# An antibody Fv against a DUF3958 protein

Our target was the DUF3958 domain-containing protein from Bacillus manliponensis: MNCDTEQKMNELNNKLQTISEEQRHNQFAIQKQEQRELALDQLKNQGRRVFDRVLETWYKDKELGHSFLDMRQDVQHTERKLTLELENEKEALRQEKKRLEDREHELYYERKKLSSEVKS

We started from this Fv, numbered sequentially along each chain: VH: QVQLVQSGAEVKKPGASVKVSCKASGYSFPIYAIHWVRQAPGQGLEWMGTIFPYDGNTNYAQKFQGRVSMTRDTSTSTVYMELSSLRYEDTAVYYCARSAGLGLLSLPLYLASGDVYWGQGTLVTVSS VL: QSVLTQPASVSGSPGQSITISCTGTSSDIGGNNFVSWYQQHPGKAPKLMIYEVSERASGVSSRFSGSKSGNTASLTISGLQAEDEADYYCFSPTGLTGGVFGGGTKLTVL

In silico complex, binder last:
Amino acid sequence: MNCDTEQKMNELNNKLQTISEEQRHNQFAIQKQEQRELALDQLKNQGRRVFDRVLETWYKDKELGHSFLDMRQDVQHTERKLTLELENEKEALRQEKKRLEDREHELYYERKKLSSEVKS
Amino acid sequence: QVQLVQSGAEVKKPGASVKVSCKASGYSFPIYAIHWVRQAPGQGLEWMGTIFPYDGNTNYAQKFQGRVSMTRDTSTSTVYMELSSLRYEDTAVYYCARSAGLGLLSLPLYLASGDVYWGQGTLVTVSS
Amino acid sequence: QSVLTQPASVSGSPGQSITISCTGTSSDIGGNNFVSWYQQHPGKAPKLMIYEVSERASGVSSRFSGSKSGNTASLTISGLQAEDEADYYCFSPTGLTGGVFGGGTKLTVL
Repeated sequence: MNCDTEQKMNELNNKLQTISEEQRHNQFAIQKQEQRELALDQLKNQGRRVFDRVLETWYKDKELGHSFLDMRQDVQHTERKLTLELENEKEALRQEKKRLEDREHELYYERKKLSSEVKS
Repeated sequence: QVQLVQSGAEVKKPGASVKVSCKASGYSFPIYAIHWVRQAPGQGLEWMGTIFPYDGNTNYAQKFQGRVSMTRDTSTSTVYMELSSLRYEDTAVYYCARSAGLGLLSLPLYLASGDVYWGQGTLVTVSS
Repeated sequence: QSVLTQPASVSGSPGQSITISCTGTSSDIGGNNFVSWYQQHPGKAPKLMIYEVSERASGVSSRFSGSKSGNTASLTISGLQAEDEADYYCFSPTGLTGGVFGGGTKLTVL
């Protein structure tokens, strides 16, 4: 094994270690994002229950009645924005996972090819 | 685990301002309302206002309107309460509290609609 | 700022039941079902015990119960224990955008 080949092998192994660390961080980020999705679902259910109780309590107050309709629209808008933000984050993490897997495959292939050249 | 950690005790002179911080962890910071409640020595609890960190919307008790400002920094998961034109009667322990409040305006009714988690309190003393 | 009226103190012996009252008006206690009760031990932050009149907060003993009638809410603690000795505060919205605590009740367990 010559000096150039040994250097290239070391560089490939360093790149594989970096990819492995990035994959670990990506897995952790996916787990955290899933926890945020569950939390948002629980809050949406509680929020709808509380809002219904607010309407039941104050629906006959005409001054507050217009405020409640505006608040319902604001809640629905906020829920949609938060849901979309979480879905976009989830898609970005999925695409990063795929990118890292593809890059890992490329590096393994390059290392295997370099090992074959040394033996031949 | 939900945790709210407040800044340390402060001593201020009458007419000054104080800014108390409340750093949140263990949950999705932007989507839960944060309330500020104070307690003068030997006295009861007093609601000051509520902030919804997602959009920064605030609702202040009428008594504090014009003197209180509540803000947040989502990058550090921190809310702030600033009280200006301090008087001797503003001497109190100031608490932040997290309750449920998804997408609704910053409403104090959330102190009565589900679980509430409190910071440790910050003593603010106003003296000459 | 108005304050909901609570007795300054109540007392009871271990194993007994006691009730703490919280009286307001039709603009607060009488006008909504968002009444809560907080327990506070000396030097500690408040702890939610009851919300929405009668719902127990997570981890709160079934010895604690809440109710209301007209303009008065009630917290009942059955089977009194030494650790129940604390200050108790009621809370109610005042309309949609306001909120008020009661003046507080010191519970002594003899």

Every complex described here was modelled, and every outcome was predicted from those models rather than measured.

## The CDR3 loops

Our first variant combined heavy Y110M with light G95L, and it ranked lower than the start. The tyrosine had rested against target V50, while the glycine had only grazed target W58. The variant could not be placed reliably, leaving no new contacts to explain the drop.

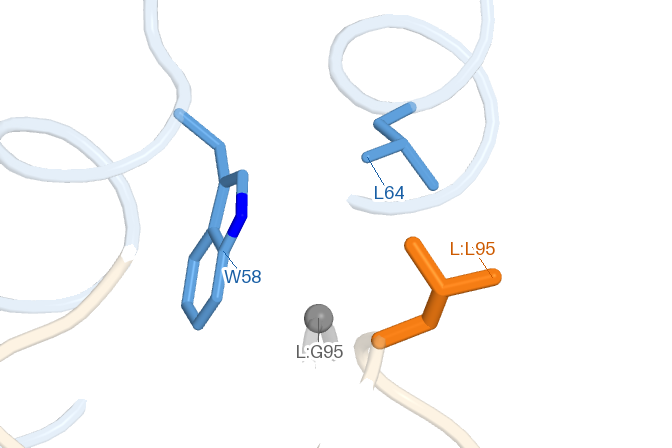
Light G95L with target W58 and L64, the old residue in gray, the new in orange and the target in blue. The close-ups each come from a single predicted structure, whose polar contacts are dashed; only those that persist from model to model count as bonds in the text.

Heavy L104V outperformed the start in silico and became the incumbent. Valine kept leucine's contact with target V75. Elsewhere, heavy F52 reached target T78, and heavy L102 let go of target K44. Perhaps the shorter side chain allowed the loops to settle differently.

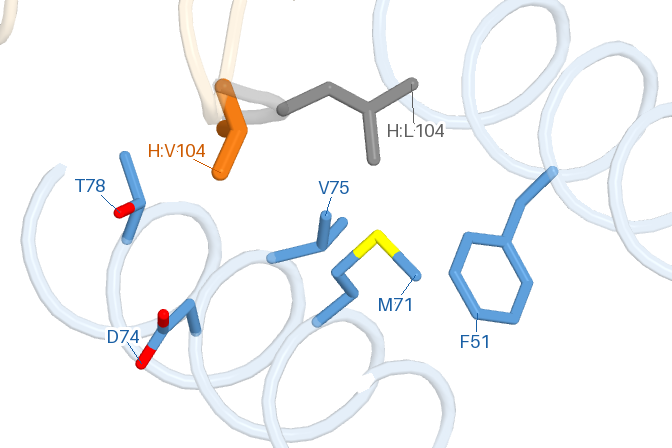
Heavy L104V among target M71, V75 and T78.

## The CDR1 loops and their neighbours

Next came heavy S28W, which was predicted to strengthen binding and was carried forward. Serine had found no lasting partner, whereas tryptophan lay against target R36, L82 and L86. Its broad ring plausibly covered a hydrophobic patch beyond serine's reach. Light N33 also gained a backbone hydrogen bond with target R53, although heavy S113 lost target V50 and light L96 lost target W58.

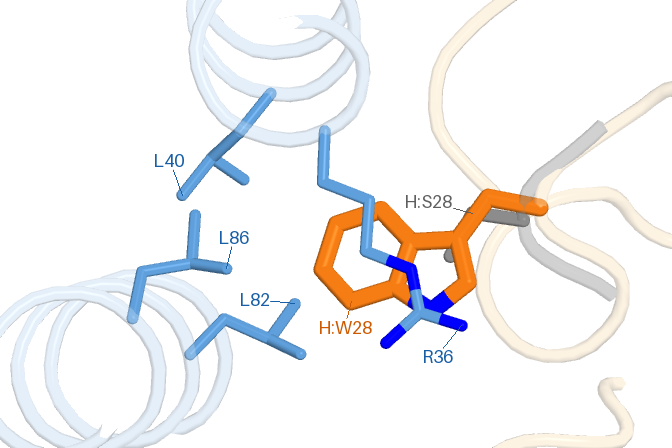
Heavy S28W beside target R36, L40, L82 and L86.

Light D28N and G95N together scored above the incumbent, so both stayed. Position 28 still had no stable target contact, and position 95 still only brushed target W58. But light P93 and L96 now met that tryptophan, heavy V104 moved from target V75 to M71, and backbone hydrogen bonds with target Q46 and R53 disappeared. The benefit may have been indirect, and neither mutation could be credited alone.

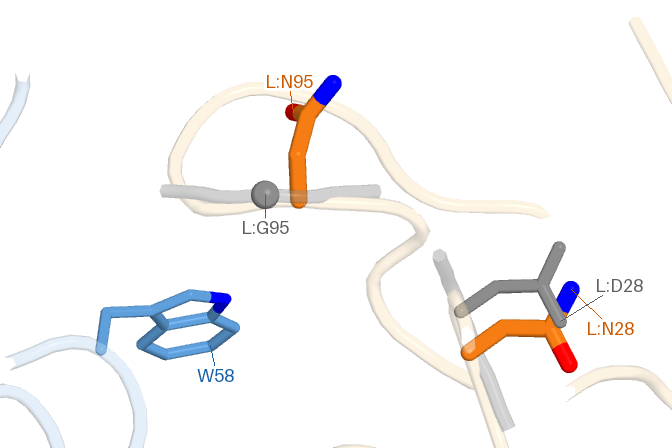
Light G95N and D28N, shown with target W58.

With light F34S, the design ranked far lower. The phenylalanine had nestled among target V50, R53, V54 and W58, and the serine version yielded no dependable model of the complex. A small polar group presumably could not replace the ring on that largely hydrophobic surface.

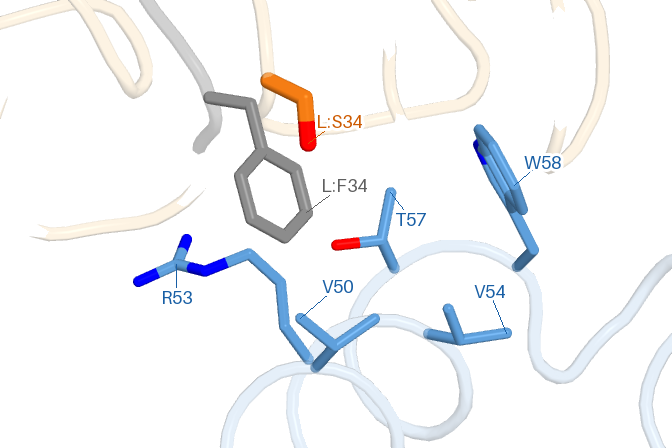
Light F34S facing target V50, R53, V54 and W58.

## Heavy CDR3 and the polar contacts

Heavy L102F with heavy L105Y was expected to be a much weaker binder. The first leucine had touched target L43, K44 and E79, and the second target V75. Aromatic rings may have been too bulky, but the variant's placement was too uncertain to tell.

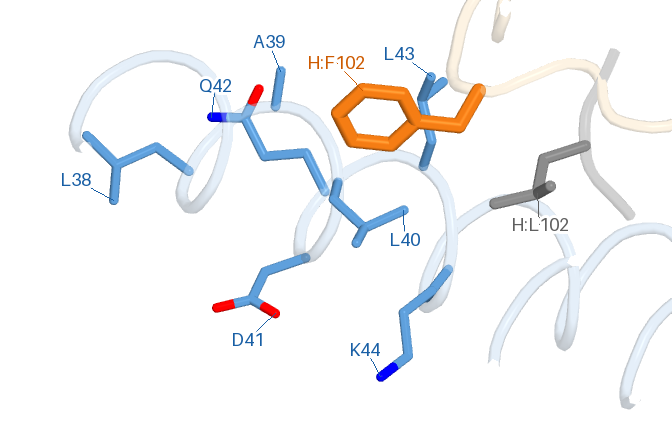
Heavy L102F laid onto the incumbent's pose, near target L40, L43 and K44.

Heavy S113T ranked about level with the incumbent and was not kept. Threonine preserved the backbone hydrogen bond with target Q46, added another with target R49 and touched target V50, which light F34 lost. So extra contacts at the mutated site brought no clear advantage.

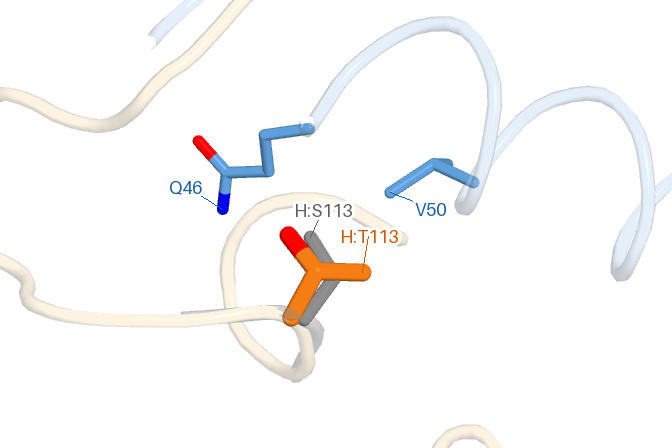
Heavy S113T alongside target Q46 and V50.

Pairing heavy S113P with light E52Q, in CDR2, gave a variant that scored far below the incumbent. Proline, which lacks a backbone NH, touched target Q46 without the hydrogen bond. Neutral glutamine made a hydrogen bond to target R53 where glutamate had made a salt bridge. Heavy Y110 and light F34 also came off target V50. Either mutation could have been responsible.

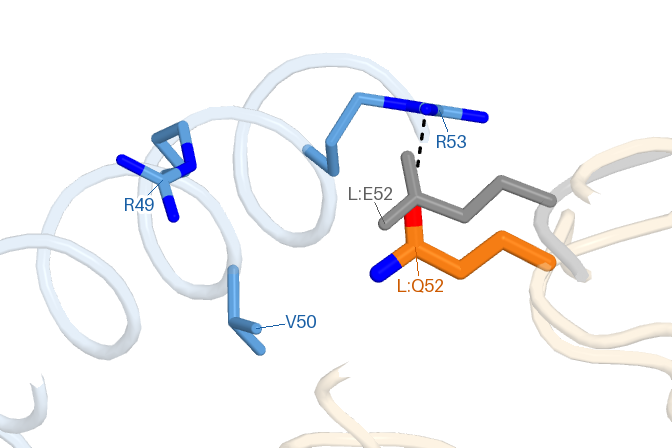
Light E52Q near target R49, V50 and R53.

## The hydrophobic side chains of CDR1

Heavy I31M plus light F34I underperformed by a wide margin in silico. Heavy I31 had contacted target A39, L43 and L82, but methionine held only L82. On the light chain, isoleucine retained just target R53 from the ring's former partners. Packing thus thinned at both sites.

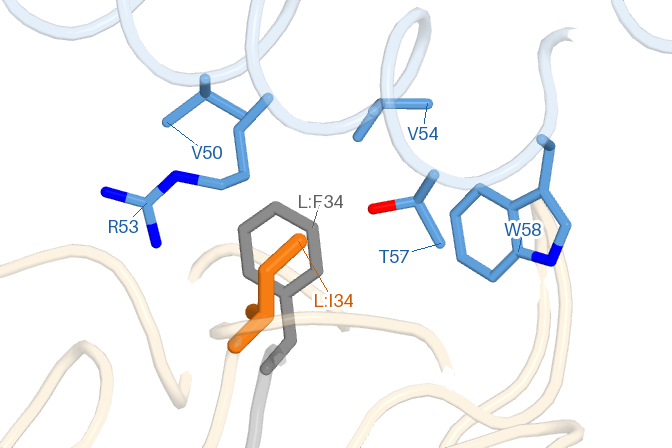
Light F34I with target V50, R53, V54 and W58.

What about heavy I31F on its own? It was predicted to weaken binding greatly. Like methionine, phenylalanine kept only target L82, and heavy Y54 again lost its packing against target E85. Heavy W28 picked up target L40, evidently too little to compensate. Isoleucine's branched shape seemed to matter beyond its hydrophobicity.

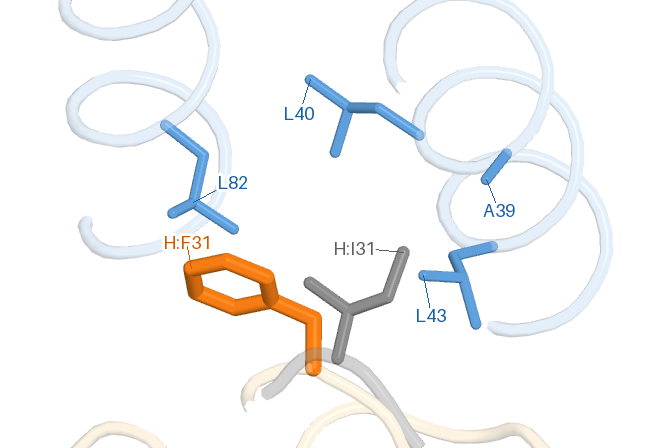
Heavy I31F amid target A39, L40, L43 and L82.

## Around target W58 and V50

Light P93V, in CDR3, ranked lower. Valine contacted target W58 as proline had, while heavy V104 lost target M71. The local contacts did not explain this, though proline's rigidity may have helped shape the loop.

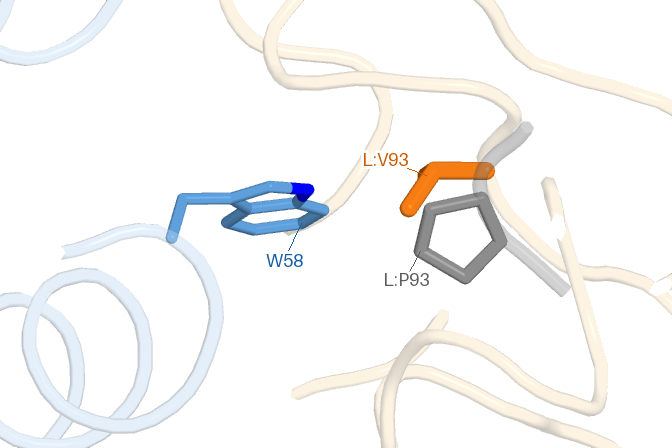
Light P93V next to target W58.

Light F34W with light L96V scored below the incumbent. Tryptophan kept all of phenylalanine's partners. Valine retained target W58 and L64 and gained F68, but gave up V54 and M71, and light P93 slipped off target W58. The larger ring, the shorter valine or both may have disturbed the fit.

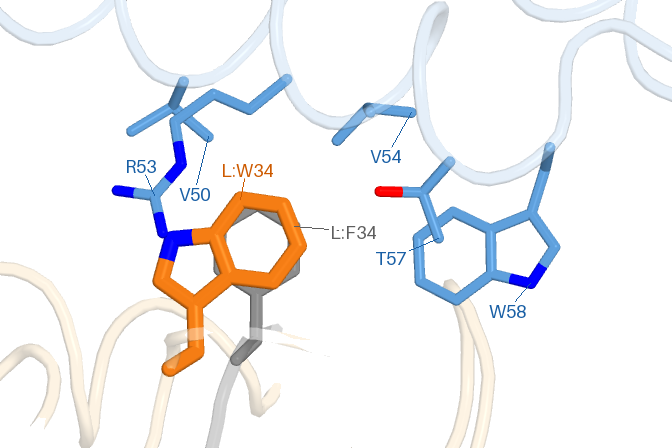
Light F34W beside target V50, R53, V54 and W58.

Light G31S, in CDR1, left predicted binding essentially unchanged, and the incumbent stood. Both glycine and serine merely skimmed target T57, and light N32 lost target W58 at no evident cost.

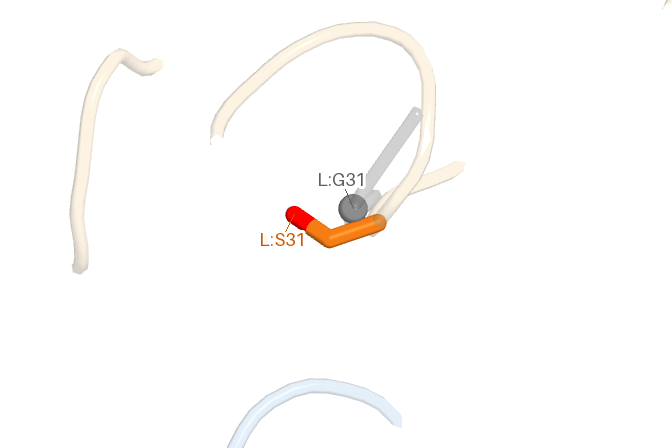
Light G31S, with no target residue near enough to draw.

The variant carrying light F34M and L96W underperformed in silico. Methionine held only target V50, whereas tryptophan kept leucine's partners and added target F68. New hydrogen bonds also formed elsewhere with target T57 and W58. The losses at light 34 may have outweighed those gains, but the mutations were not tested separately.

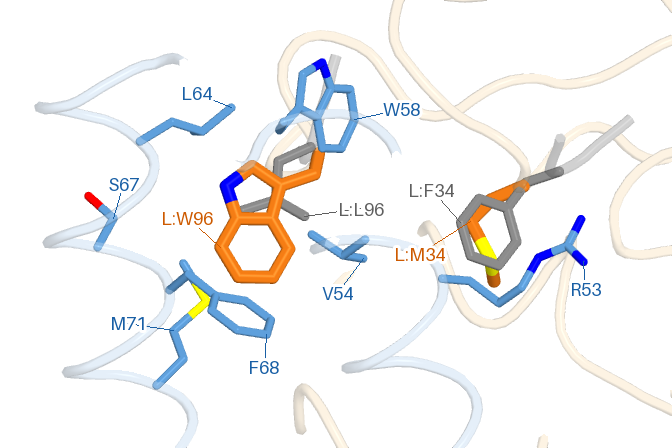
Light L96W and F34M around target V54, W58, L64, F68 and M71.

Heavy Y110M with light F34V was expected to be a weaker binder. Tyrosine had leaned on target V50, but methionine made no consistent contact, and valine hardly reached target V54. New contacts elsewhere, including heavy L107 with target M71, apparently could not make up for the missing rings.

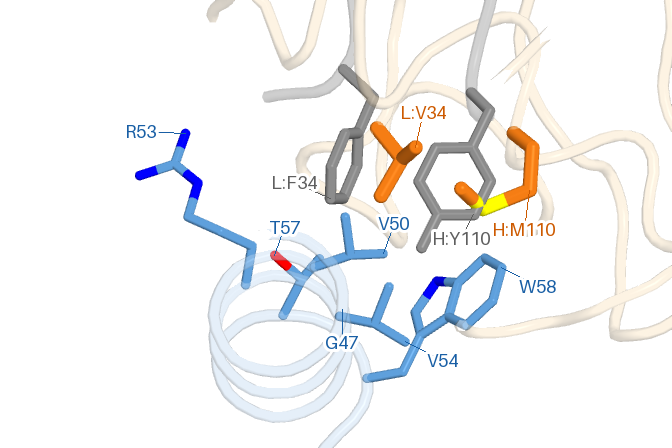
Light F34V and heavy Y110M near target V50, R53, V54 and W58.

## The whole interface

The best design carried heavy S28W and L104V with light D28N and G95N: VH: QVQLVQSGAEVKKPGASVKVSCKASGYWFPIYAIHWVRQAPGQGLEWMGTIFPYDGNTNYAQKFQGRVSMTRDTSTSTVYMELSSLRYEDTAVYYCARSAGLGVLSLPLYLASGDVYWGQGTLVTVSS VL: QSVLTQPASVSGSPGQSITISCTGTSSNIGGNNFVSWYQQHPGKAPKLMIYEVSERASGVSSRFSGSKSGNTASLTISGLQAEDEADYYCFSPTNLTGGVFGGGTKLTVL

It ranked far higher than the start, and its interface was modelled with moderate confidence.

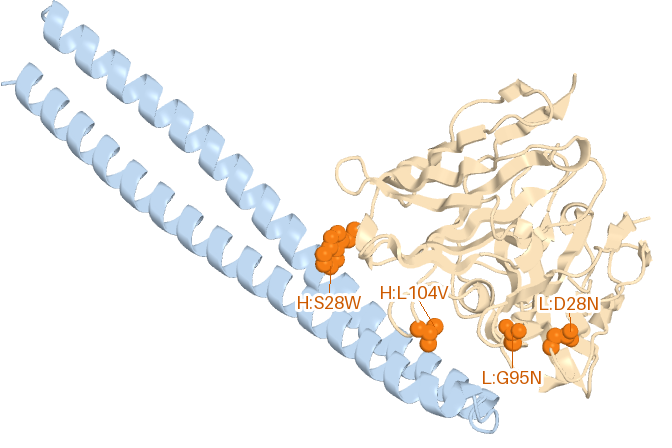
The final complex, with the target pale blue, the binder pale orange and the side chains that differ from the start as orange spheres.

So what did this target want? The predictions favored closely fitted hydrophobic side chains along its helices. On the heavy chain, that meant a large aromatic at 28 for target R36, L82 and L86, isoleucine at 31 for target A39, L43 and L82, and a compact valine at 104. On the light chain, it meant proline at 93 and phenylalanine at 34, spanning the target from V50 to W58.

The evidence from paired mutations was less direct. It favored leucines at heavy 102, heavy 105 and light 96, tyrosine at heavy 110 and asparagines at light 28 and 95, along with an acidic light 52 opposite target R53 and a backbone at heavy 113 free to hydrogen bond with target Q46.

The predictions argued against trading away the ring at light 34, and against adding bulk where an aliphatic side chain already fitted. The clearest gain from a larger residue came where the original had left nearby hydrophobic surface untouched.